Mutations in a helical minibinder designed against CspA

The starting design is a helical minibinder of 94 residues, modeled against the cold shock-like protein CspA from Burkholderiales.

Target: MGIGIVKWFNDAKGFGFIEPEEGGEDVFAHFSAIQMDGFRTLKQGSKVTFDLVQGPKGKLAQNIQLLEPRPPRAERSPRPPSASEPGTAAYAE

Starting design: SPSFRELYEEYKKEAEKEFKEWIKNMSDKELKDYAEDNLEDAEPEVKKGNKKLKKLYNAAKKKPTKKAVEDFQIEFGDVQAEEYFDEQEKKANQ

Computed backbone of the complex, before any changes:
Amino acid sequence: MGIGIVKWFNDAKGFGFIEPEEGGEDVFAHFSAIQMDGFRTLKQGSKVTFDLVQGPKGKLAQNIQLLEPRPPRAERSPRPPSASEPGTAAYAE
Amino acid sequence: SPSFRELYEEYKKEAEKEFKEWIKNMSDKELKDYAEDNLEDAEPEVKKGNKKLKKLYNAAKKKPTKKAVEDFQIEFGDVQAEEYFDEQEKKANQ
Repeated sequence: MGIGIVKWFNDAKGFGFIEPEEGGEDVFAHFSAIQMDGFRTLKQGSKVTFDLVQGPKGKLAQNIQLLEPRPPRAERSPRPPSASEPGTAAYAE
Repeated sequence: SPSFRELYEEYKKEAEKEFKEWIKNMSDKELKDYAEDNLEDAEPEVKKGNKKLKKLYNAAKKKPTKKAVEDFQIEFGDVQAEEYFDEQEKKANQ
């Protein structure tokens, strides 16, 4: 059983990668291996458990389960280095 | 057993279909939250990306309709897959 952080996962393509906490190569994560009800998705930064399978072309995760959701956005994006400018809309463009 | 590329290619249409259905069934609040999170997560890669990806990103950011969010996420996934599998092939040939 492995533990890792979701590096990225694309919901439209149903795949992504997990960074193992123990280090080493990223582990391939396919939506078919995710254990959850409803739409099977992993959020970037979430902590998961999985069974590591060594395949001929790399490491694959099976039996992927959410251990901890990623931290909430309560802190929001870091403030720009410049002083608090009301023109945050220019960044969002 | 199949390679990661073969697994990706085999399930690509099914994954996209289920994703579109999932987006279709979102409430307005769910869609807004989803778009905000996913556009923020994608931004570093979009800044390095091609013109088409940047156009779709900007459109979804300006007006996060279901179609705009779908179109962006699908194109982003195509770019992510191409970059990953092409890079793996280059490493194998070095």

Binder helices 1 and 4 lie across the target's aromatic strand residues, including Trp8, Phe15, Phe17 and Phe28, and flank its loop from Asp11 to Lys13. Helix 2 presents acidic side chains to target Lys43, Arg70 and Arg73. All structures and binding outcomes here are predictions from a modeled interface, not measurements.

1. The first variant combines Y11A, G77H and Y84F. Binder Tyr11 rests on target His30 and Phe31, Gly77 grazes target Asn10 and Lys13, and Tyr84 lies against target Phe17. The changes are predicted to hurt binding badly, and the starting design remains the working design. Ala11 hardly reaches His30, while His77 presses into the target loop, hydrogen bonding to Asn10 and the Ala12 backbone. Lost helix 1 packing or crowding at the loop may outweigh those bonds.

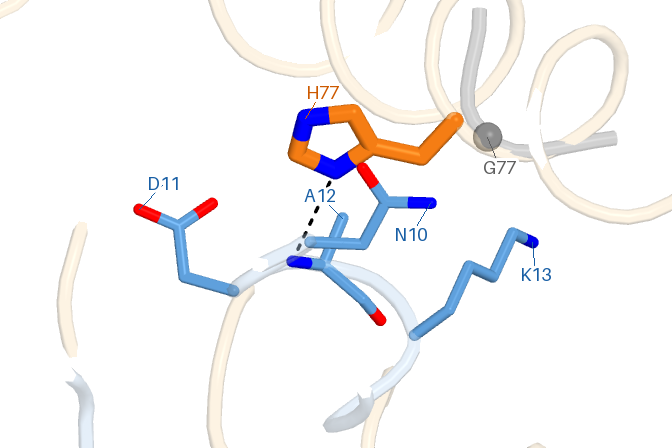
G77H beside target Asn10 to Lys13, with the old binder laid onto the new pose, the old side chain gray, the new one orange and target residues blue. The close-ups each come from a single predicted structure, whose polar contacts are dashed; a bond that most other predictions lack is treated as absent in the text.

2. Y84F alone removes the hydroxyl from the ring that contacts target Phe17. The variant is probably about as good a binder as the working design, and is not kept. Phe84 preserves the contact, so the hydroxyl seems dispensable here, and the previous loss more likely stems from Y11A or G77H.

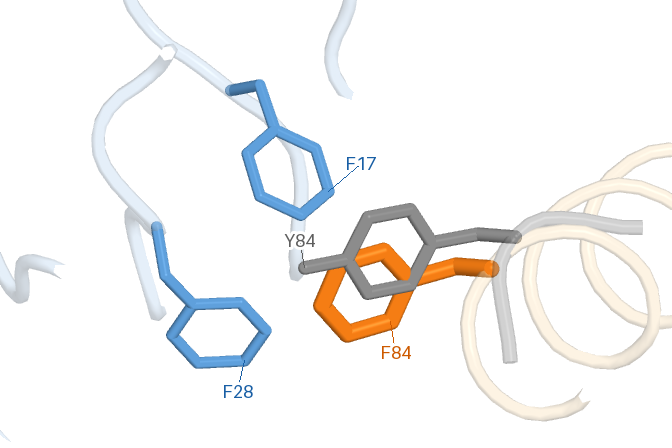
Y84F with target Phe17 and Phe28.

3. E18D, D41E and Q80V come next. Binder Glu18 skims target Phe31 and Phe39, Asp41 contacts target Gln44 and pairs with Arg70, and Gln80 lies on target Trp8 while hydrogen bonding to Asn10. The substitutions reduce predicted affinity and are dropped. Glu41 retains the salt bridge but leaves Gln44. Val80 still meets Trp8 but has no polar group for Asn10, a plausible cost.

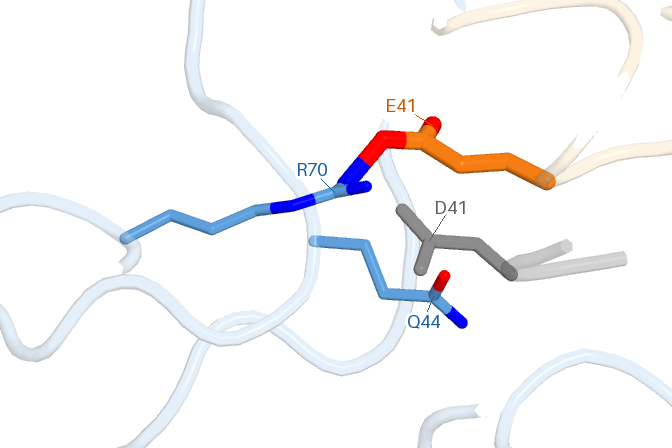
D41E with target Gln44 and Arg70.

4. E36A removes a helix 2 carboxylate that pairs with target Arg73. Introducing it leaves predicted affinity about level, and the working design stands. Ala36 makes little contact, but binder Asp37 and Glu40 also engage Arg73, which may make this salt bridge redundant.

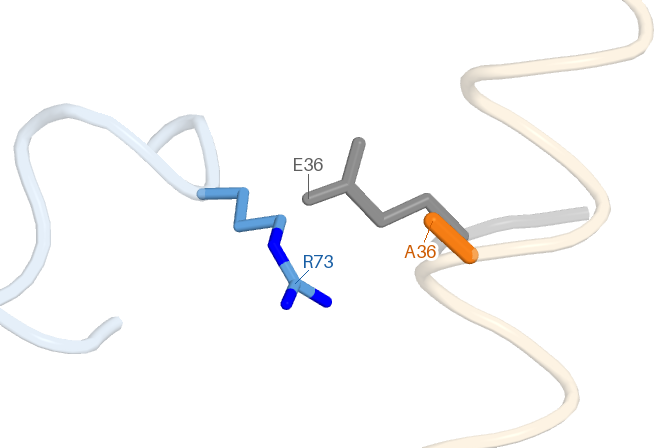
E36A with target Arg73.

5. N38S, E40D and Q80S shorten binder residues that respectively brush target Asp11, pair with Arg73, and engage Trp8 and Asn10. Computationally, this variant binds less well than the working design and is set aside. Ser38 has no stable contact, and Asp40 keeps its salt bridge. Ser80, like valine, loses the Asn10 hydrogen bond, suggesting that glutamine's reach matters, although neither replacement is tested alone.

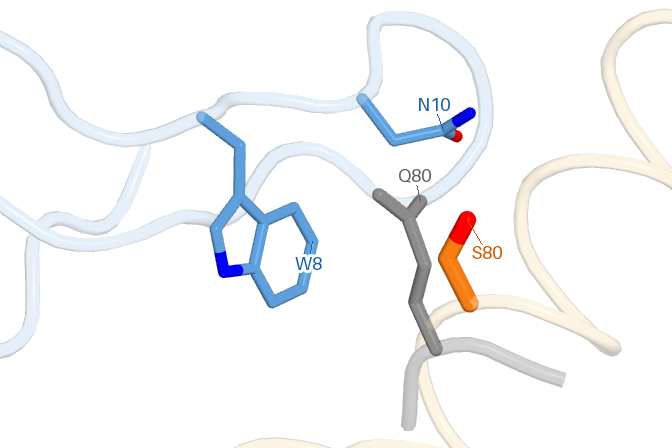
Q80S with target Trp8 and Asn10.

6. F4Y, W22Y and D41K are applied together. Binder Phe4 sits against target Phe28 and Gly58 to Leu60, Trp22 against target Asp11 and Phe39, and Asp41 against target Gln44 and Arg70. The model indicates a weaker interface, so none is retained. The pose shifts: Tyr4 bonds to the target Lys59 backbone, Tyr22 loses Asp11, and Lys41 finds no lasting partner. Binder Glu40 also loses its salt bridge. Placing a positive charge near the target's arginines is a likely liability.

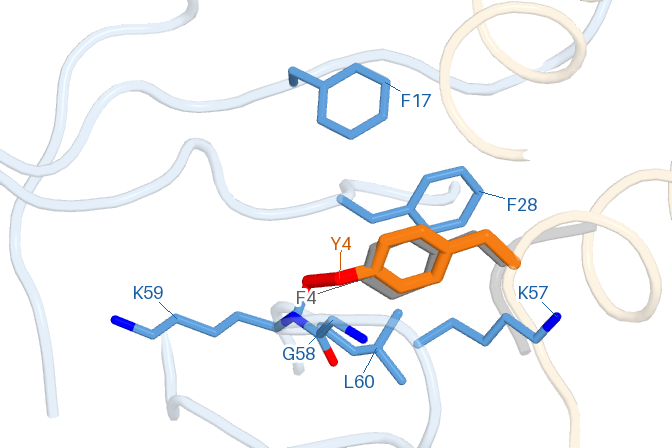
F4Y with target Phe17, Phe28 and Lys57 to Leu60, the old binder laid onto the new pose.

7. The next variant carries S1I, E16D and D78A. Binder Ser1 grazes target Pro56, Glu16 and Asp78 both pair with target Lys13, and Glu16 also forms a backbone hydrogen bond with target Ala12. The changes seem to hurt predicted binding and are discarded. Ile1 makes no persistent contact, and both salt bridges and the backbone bond disappear. Leaving Lys13 without its acidic partners probably contributes.

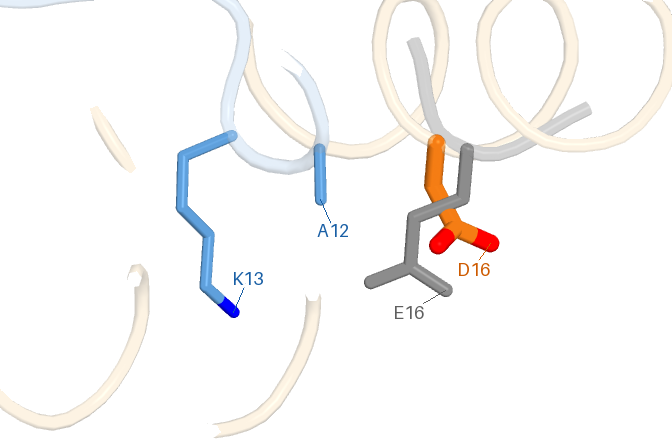
E16D with target Ala12 and Lys13.

8. F4Y returns with A15G and N38Q. Binder Phe4 lies by target Phe28 and Gly58 to Leu60, Ala15 contacts target Lys13 and Phe31, and Asn38 brushes target Asp11. This variant is probably the stronger binder and becomes the working design. Tyr4 adds target Phe17 and hydrogen bonds to the backbones of target Asp26 and Lys59. Gly15 and Gln38 touch only lightly, while binder Ser3, Leu7 and Glu10 engage target Lys57. The hydroxyl may anchor helix 1 and glycine may let it settle differently, but the credit cannot be divided.

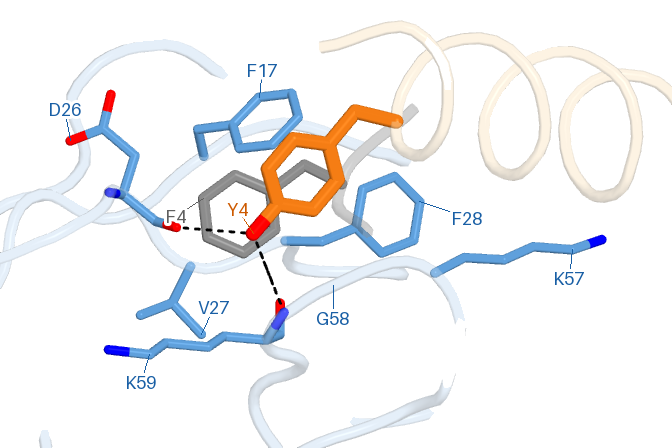
F4Y with target Phe17, Asp26 to Phe28 and Lys57 to Lys59, the old binder laid onto the new pose.

9. E6D, W22F and Q38K alter binder residues that respectively contact target Lys57, rest on Phe39, and skim Asp11 and Lys43. The substitutions are roughly neutral for predicted affinity and are not carried forward. Asp6 and Phe22 preserve their contacts. Lys38 gains a salt bridge to Asp11 but approaches the positive Lys43, and binder Asp37 loses target Arg73, so the effects may cancel.

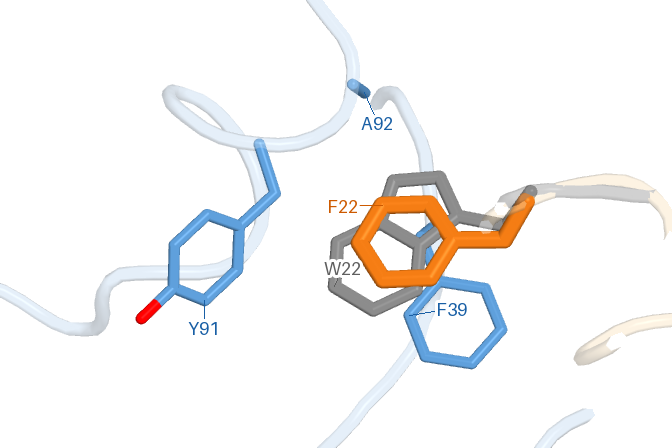
W22F with target Phe39, Tyr91 and Ala92, the old binder laid onto the new pose.

10. Y4K, E16L and Q38Y follow. Binder Tyr4 packs and hydrogen bonds around target Phe17 and Phe28, Glu16 engages target Ala12 and Lys13, and Gln38 lies loosely by target Asp11 and Lys43. Introducing these mutations lowers predicted affinity, leaving the working design unchanged. Tyr38 bonds to target Asn10, but Lys4 only brushes target Lys57, and Leu16 keeps the backbone bond without the salt bridge. Losing either the ring or the charge could explain the decline.

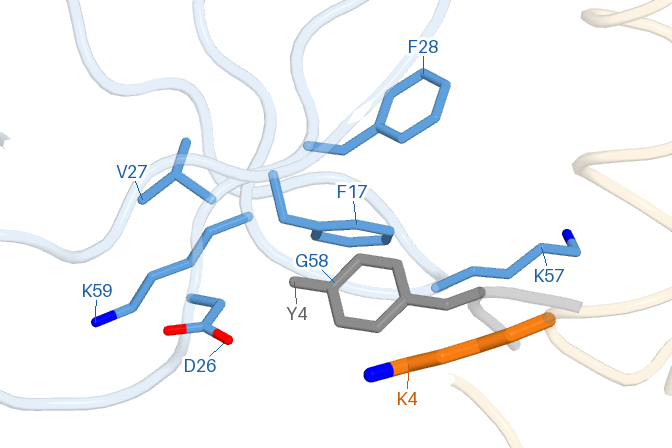
Y4K with target Phe17, Asp26 to Phe28 and Lys57 to Lys59.

11. Y4E replaces the same ring, while Q73R and I74V change binder residues resting on target Ala12. The computed binding compares unfavorably with the working design, which stays. Glu4 retains only target Phe17, and Val74 pulls back from Ala12. Binder Arg73 gains a salt bridge to target Asp11 and a bond to the target Phe9 backbone, apparently without making up for the lost packing.

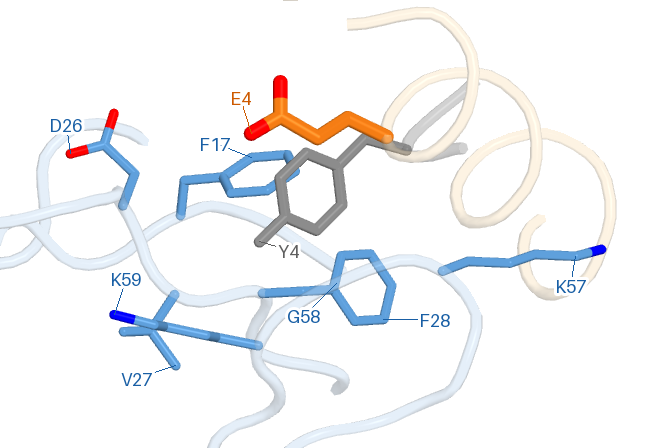
Y4E with target Phe17, Asp26 to Phe28 and Lys57 to Lys59.

12. E6D is now combined with G15A and Q73N. Binder Glu6 contacts target Lys57, Gly15 skims target Asp11 to Gly14 and Phe31, and Gln73 meets target Ala12. The model gives a weaker interface, and the variant is dropped. Asp6 loses its contact, Asn73 makes a backbone bond to target Asn10, and Ala15 regains Lys13 and Phe31. Binder Tyr4, Glu10 and Tyr11 each lose an interaction, so the restored methyl may unsettle helix 1.

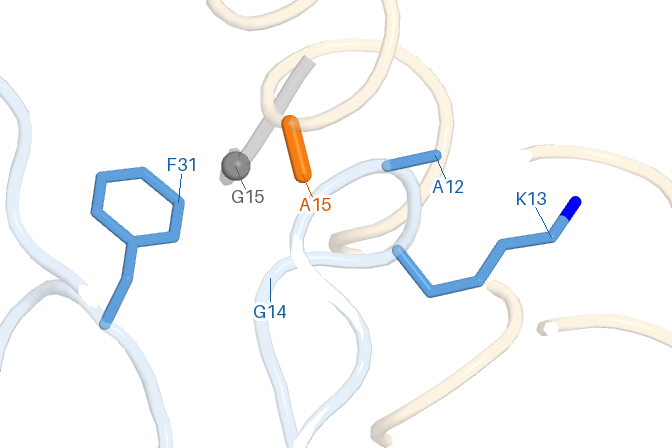
G15A with target Ala12, Lys13, Gly14 and Phe31.

13. G77L, A81D and Y84R all fall in helix 4. Binder Gly77 grazes target Asn10 and Lys13, and Ala81 grazes target Trp8 and Phe15. Tyr84 now contacts target Lys7, Trp8, Phe17 and Asp26, hydrogen bonding to the last. The changes appear to hurt predicted binding severely and are not kept. Leu77 and Asp81 both meet Asn10, Arg84 retains only Trp8, and the pose shifts, taking binder Tyr4 off target Phe28. Added bulk near the loop may displace the binder.

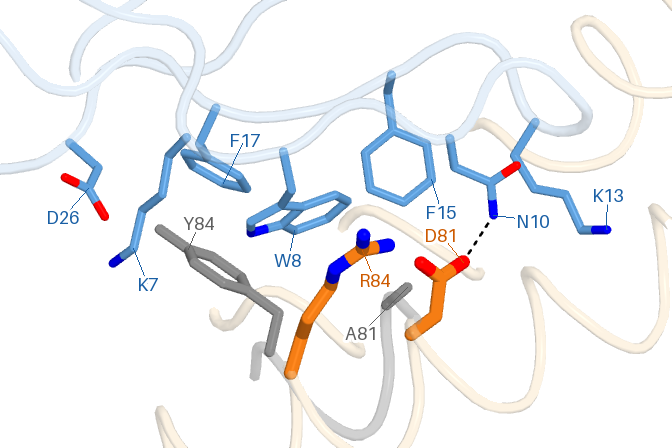
Y84R and A81D with target Lys7, Trp8, Asn10, Lys13, Phe15, Phe17 and Asp26.

14. E10Q, G77F and F85Y are tried next. Binder Glu10 pairs with target Lys57, Gly77 lies by target Asn10 and Lys13, and Phe85 covers target Phe15 and Phe17. The variant is probably a much weaker binder than the working design and is discarded. Gln10 loses its partner, Tyr85 only brushes Phe15, and Phe77 presses on the loop while binder Tyr4 sheds contacts. Every replacement of Gly77 accompanies a large loss, suggesting little room there, though other mutations are always present.

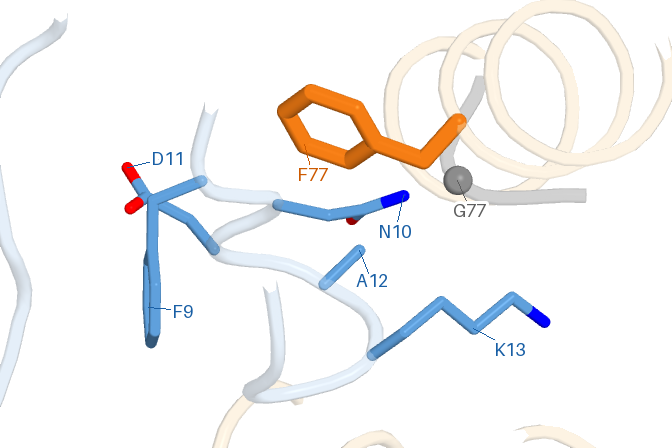
G77F with target Phe9 to Lys13.

15. Y84Q alone replaces the ring that contacts target Lys7, Trp8, Phe17 and Asp26. The substitution enhances predicted affinity, giving a new working design. Gln84 hydrogen bonds to Lys7, Trp8 and Asp26 while still lying against Trp8 and Phe17, and binder Glu87 gains a salt bridge to Lys7, despite nearing the negative Asp26. A flexible amide that both donates and accepts hydrogen bonds seems well suited to this partly polar patch.

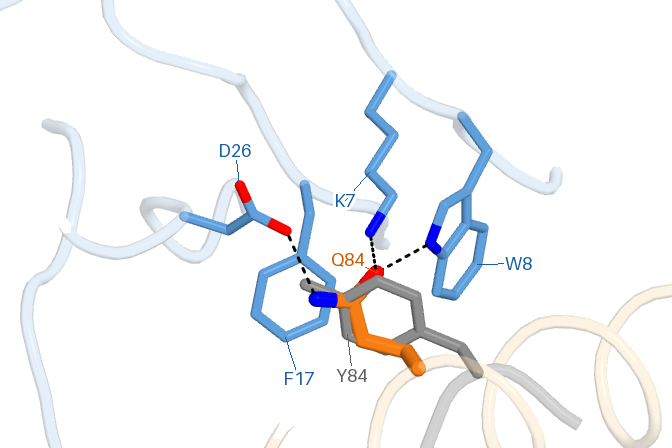
Y84Q with target Lys7, Trp8, Phe17 and Asp26.

16. Y11L, K12S and Q73L are combined. Binder Tyr11 rests on target Phe28 and His30, Lys12 grazes target Lys13, and Gln73 contacts target Ala12 with a backbone bond to Asn10. Introducing them raises predicted affinity, and the variant becomes the working design. Leu11 preserves the packing, Ser12 touches lightly, and Leu73 keeps the backbone bond. Binder Tyr4 gains target Lys57 but loses Phe17 and its Lys59 bond. The contacts do not clearly explain the gain, though removing a positive charge near Lys13 may help.

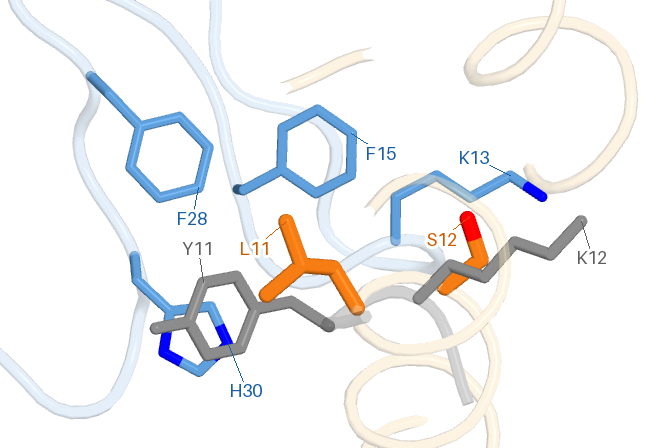
Y11L and K12S with target Lys13, Phe15, Phe28 and His30.

17. S1D, F19A and F76Y are applied. Binder Ser1 has no stable contact, Phe19 lies against target Asp11, Ala12 and Phe39, and Phe76 skims target Asn10. Computationally, the variant binds less well and is not retained. Asp1 and Tyr76 behave like their predecessors, whereas Ala19 keeps only Phe39, making the lost ring the likeliest cause.

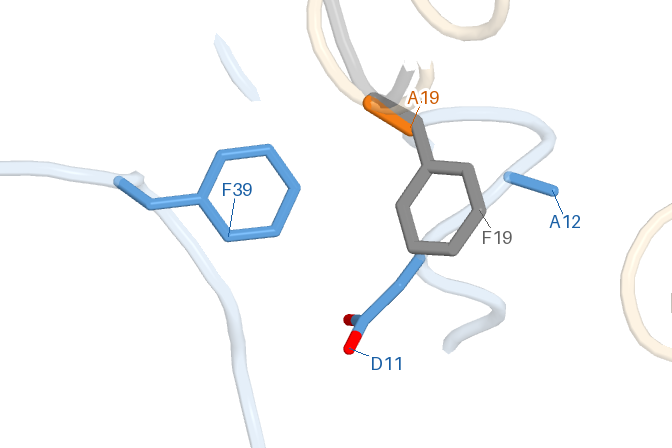
F19A with target Asp11, Ala12 and Phe39.

The best design is variant 16, which carries F4Y, Y11L, K12S, A15G, N38Q, Q73L and Y84Q. It is predicted to bind far better than the starting design, with a confidently modeled interface.

Final design: SPSYRELYEELSKEGEKEFKEWIKNMSDKELKDYAEDQLEDAEPEVKKGNKKLKKLYNAAKKKPTKKAVEDFLIEFGDVQAEEQFDEQEKKANQ

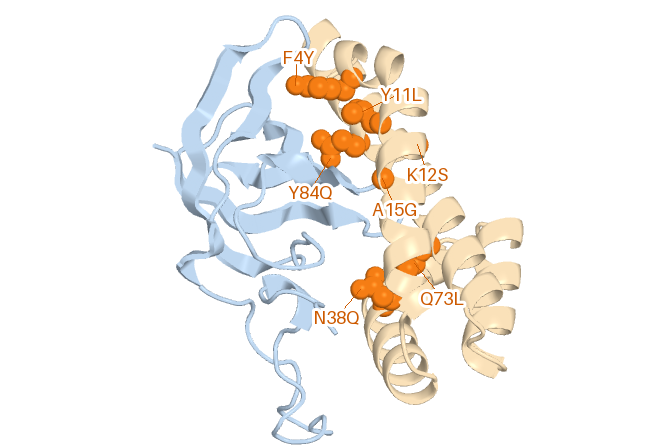
The final complex, with the target pale blue, the binder pale orange and side chains that differ from the start as orange spheres.

Against this target, the predictions favor nonpolar cover for the exposed rings: binder Leu11 on target Phe28 and His30, Phe19 and Trp22 by target Phe39, and Phe85 on target Phe17, with an aromatic rather than charged residue at binder position 4. Around target Trp8 they favor glutamines, Gln80 reaching Asn10 and Gln84 reaching Lys7 and Asp26. The target's basic residues call for acids, with binder Glu16 and Asp78 at Lys13, and Asp37, Glu40 and Asp41 facing Lys43, Arg70 and Arg73. Glycine appears preferable at binder positions 15 and 77, beside the target loop. The predictions disfavor bulk at position 77, positive charge at position 41, shorter side chains at positions 19 and 80, and loss of the salt bridges to Lys13. Most of these preferences are inferred from combined mutations, and only the benefit of Gln84 is isolated.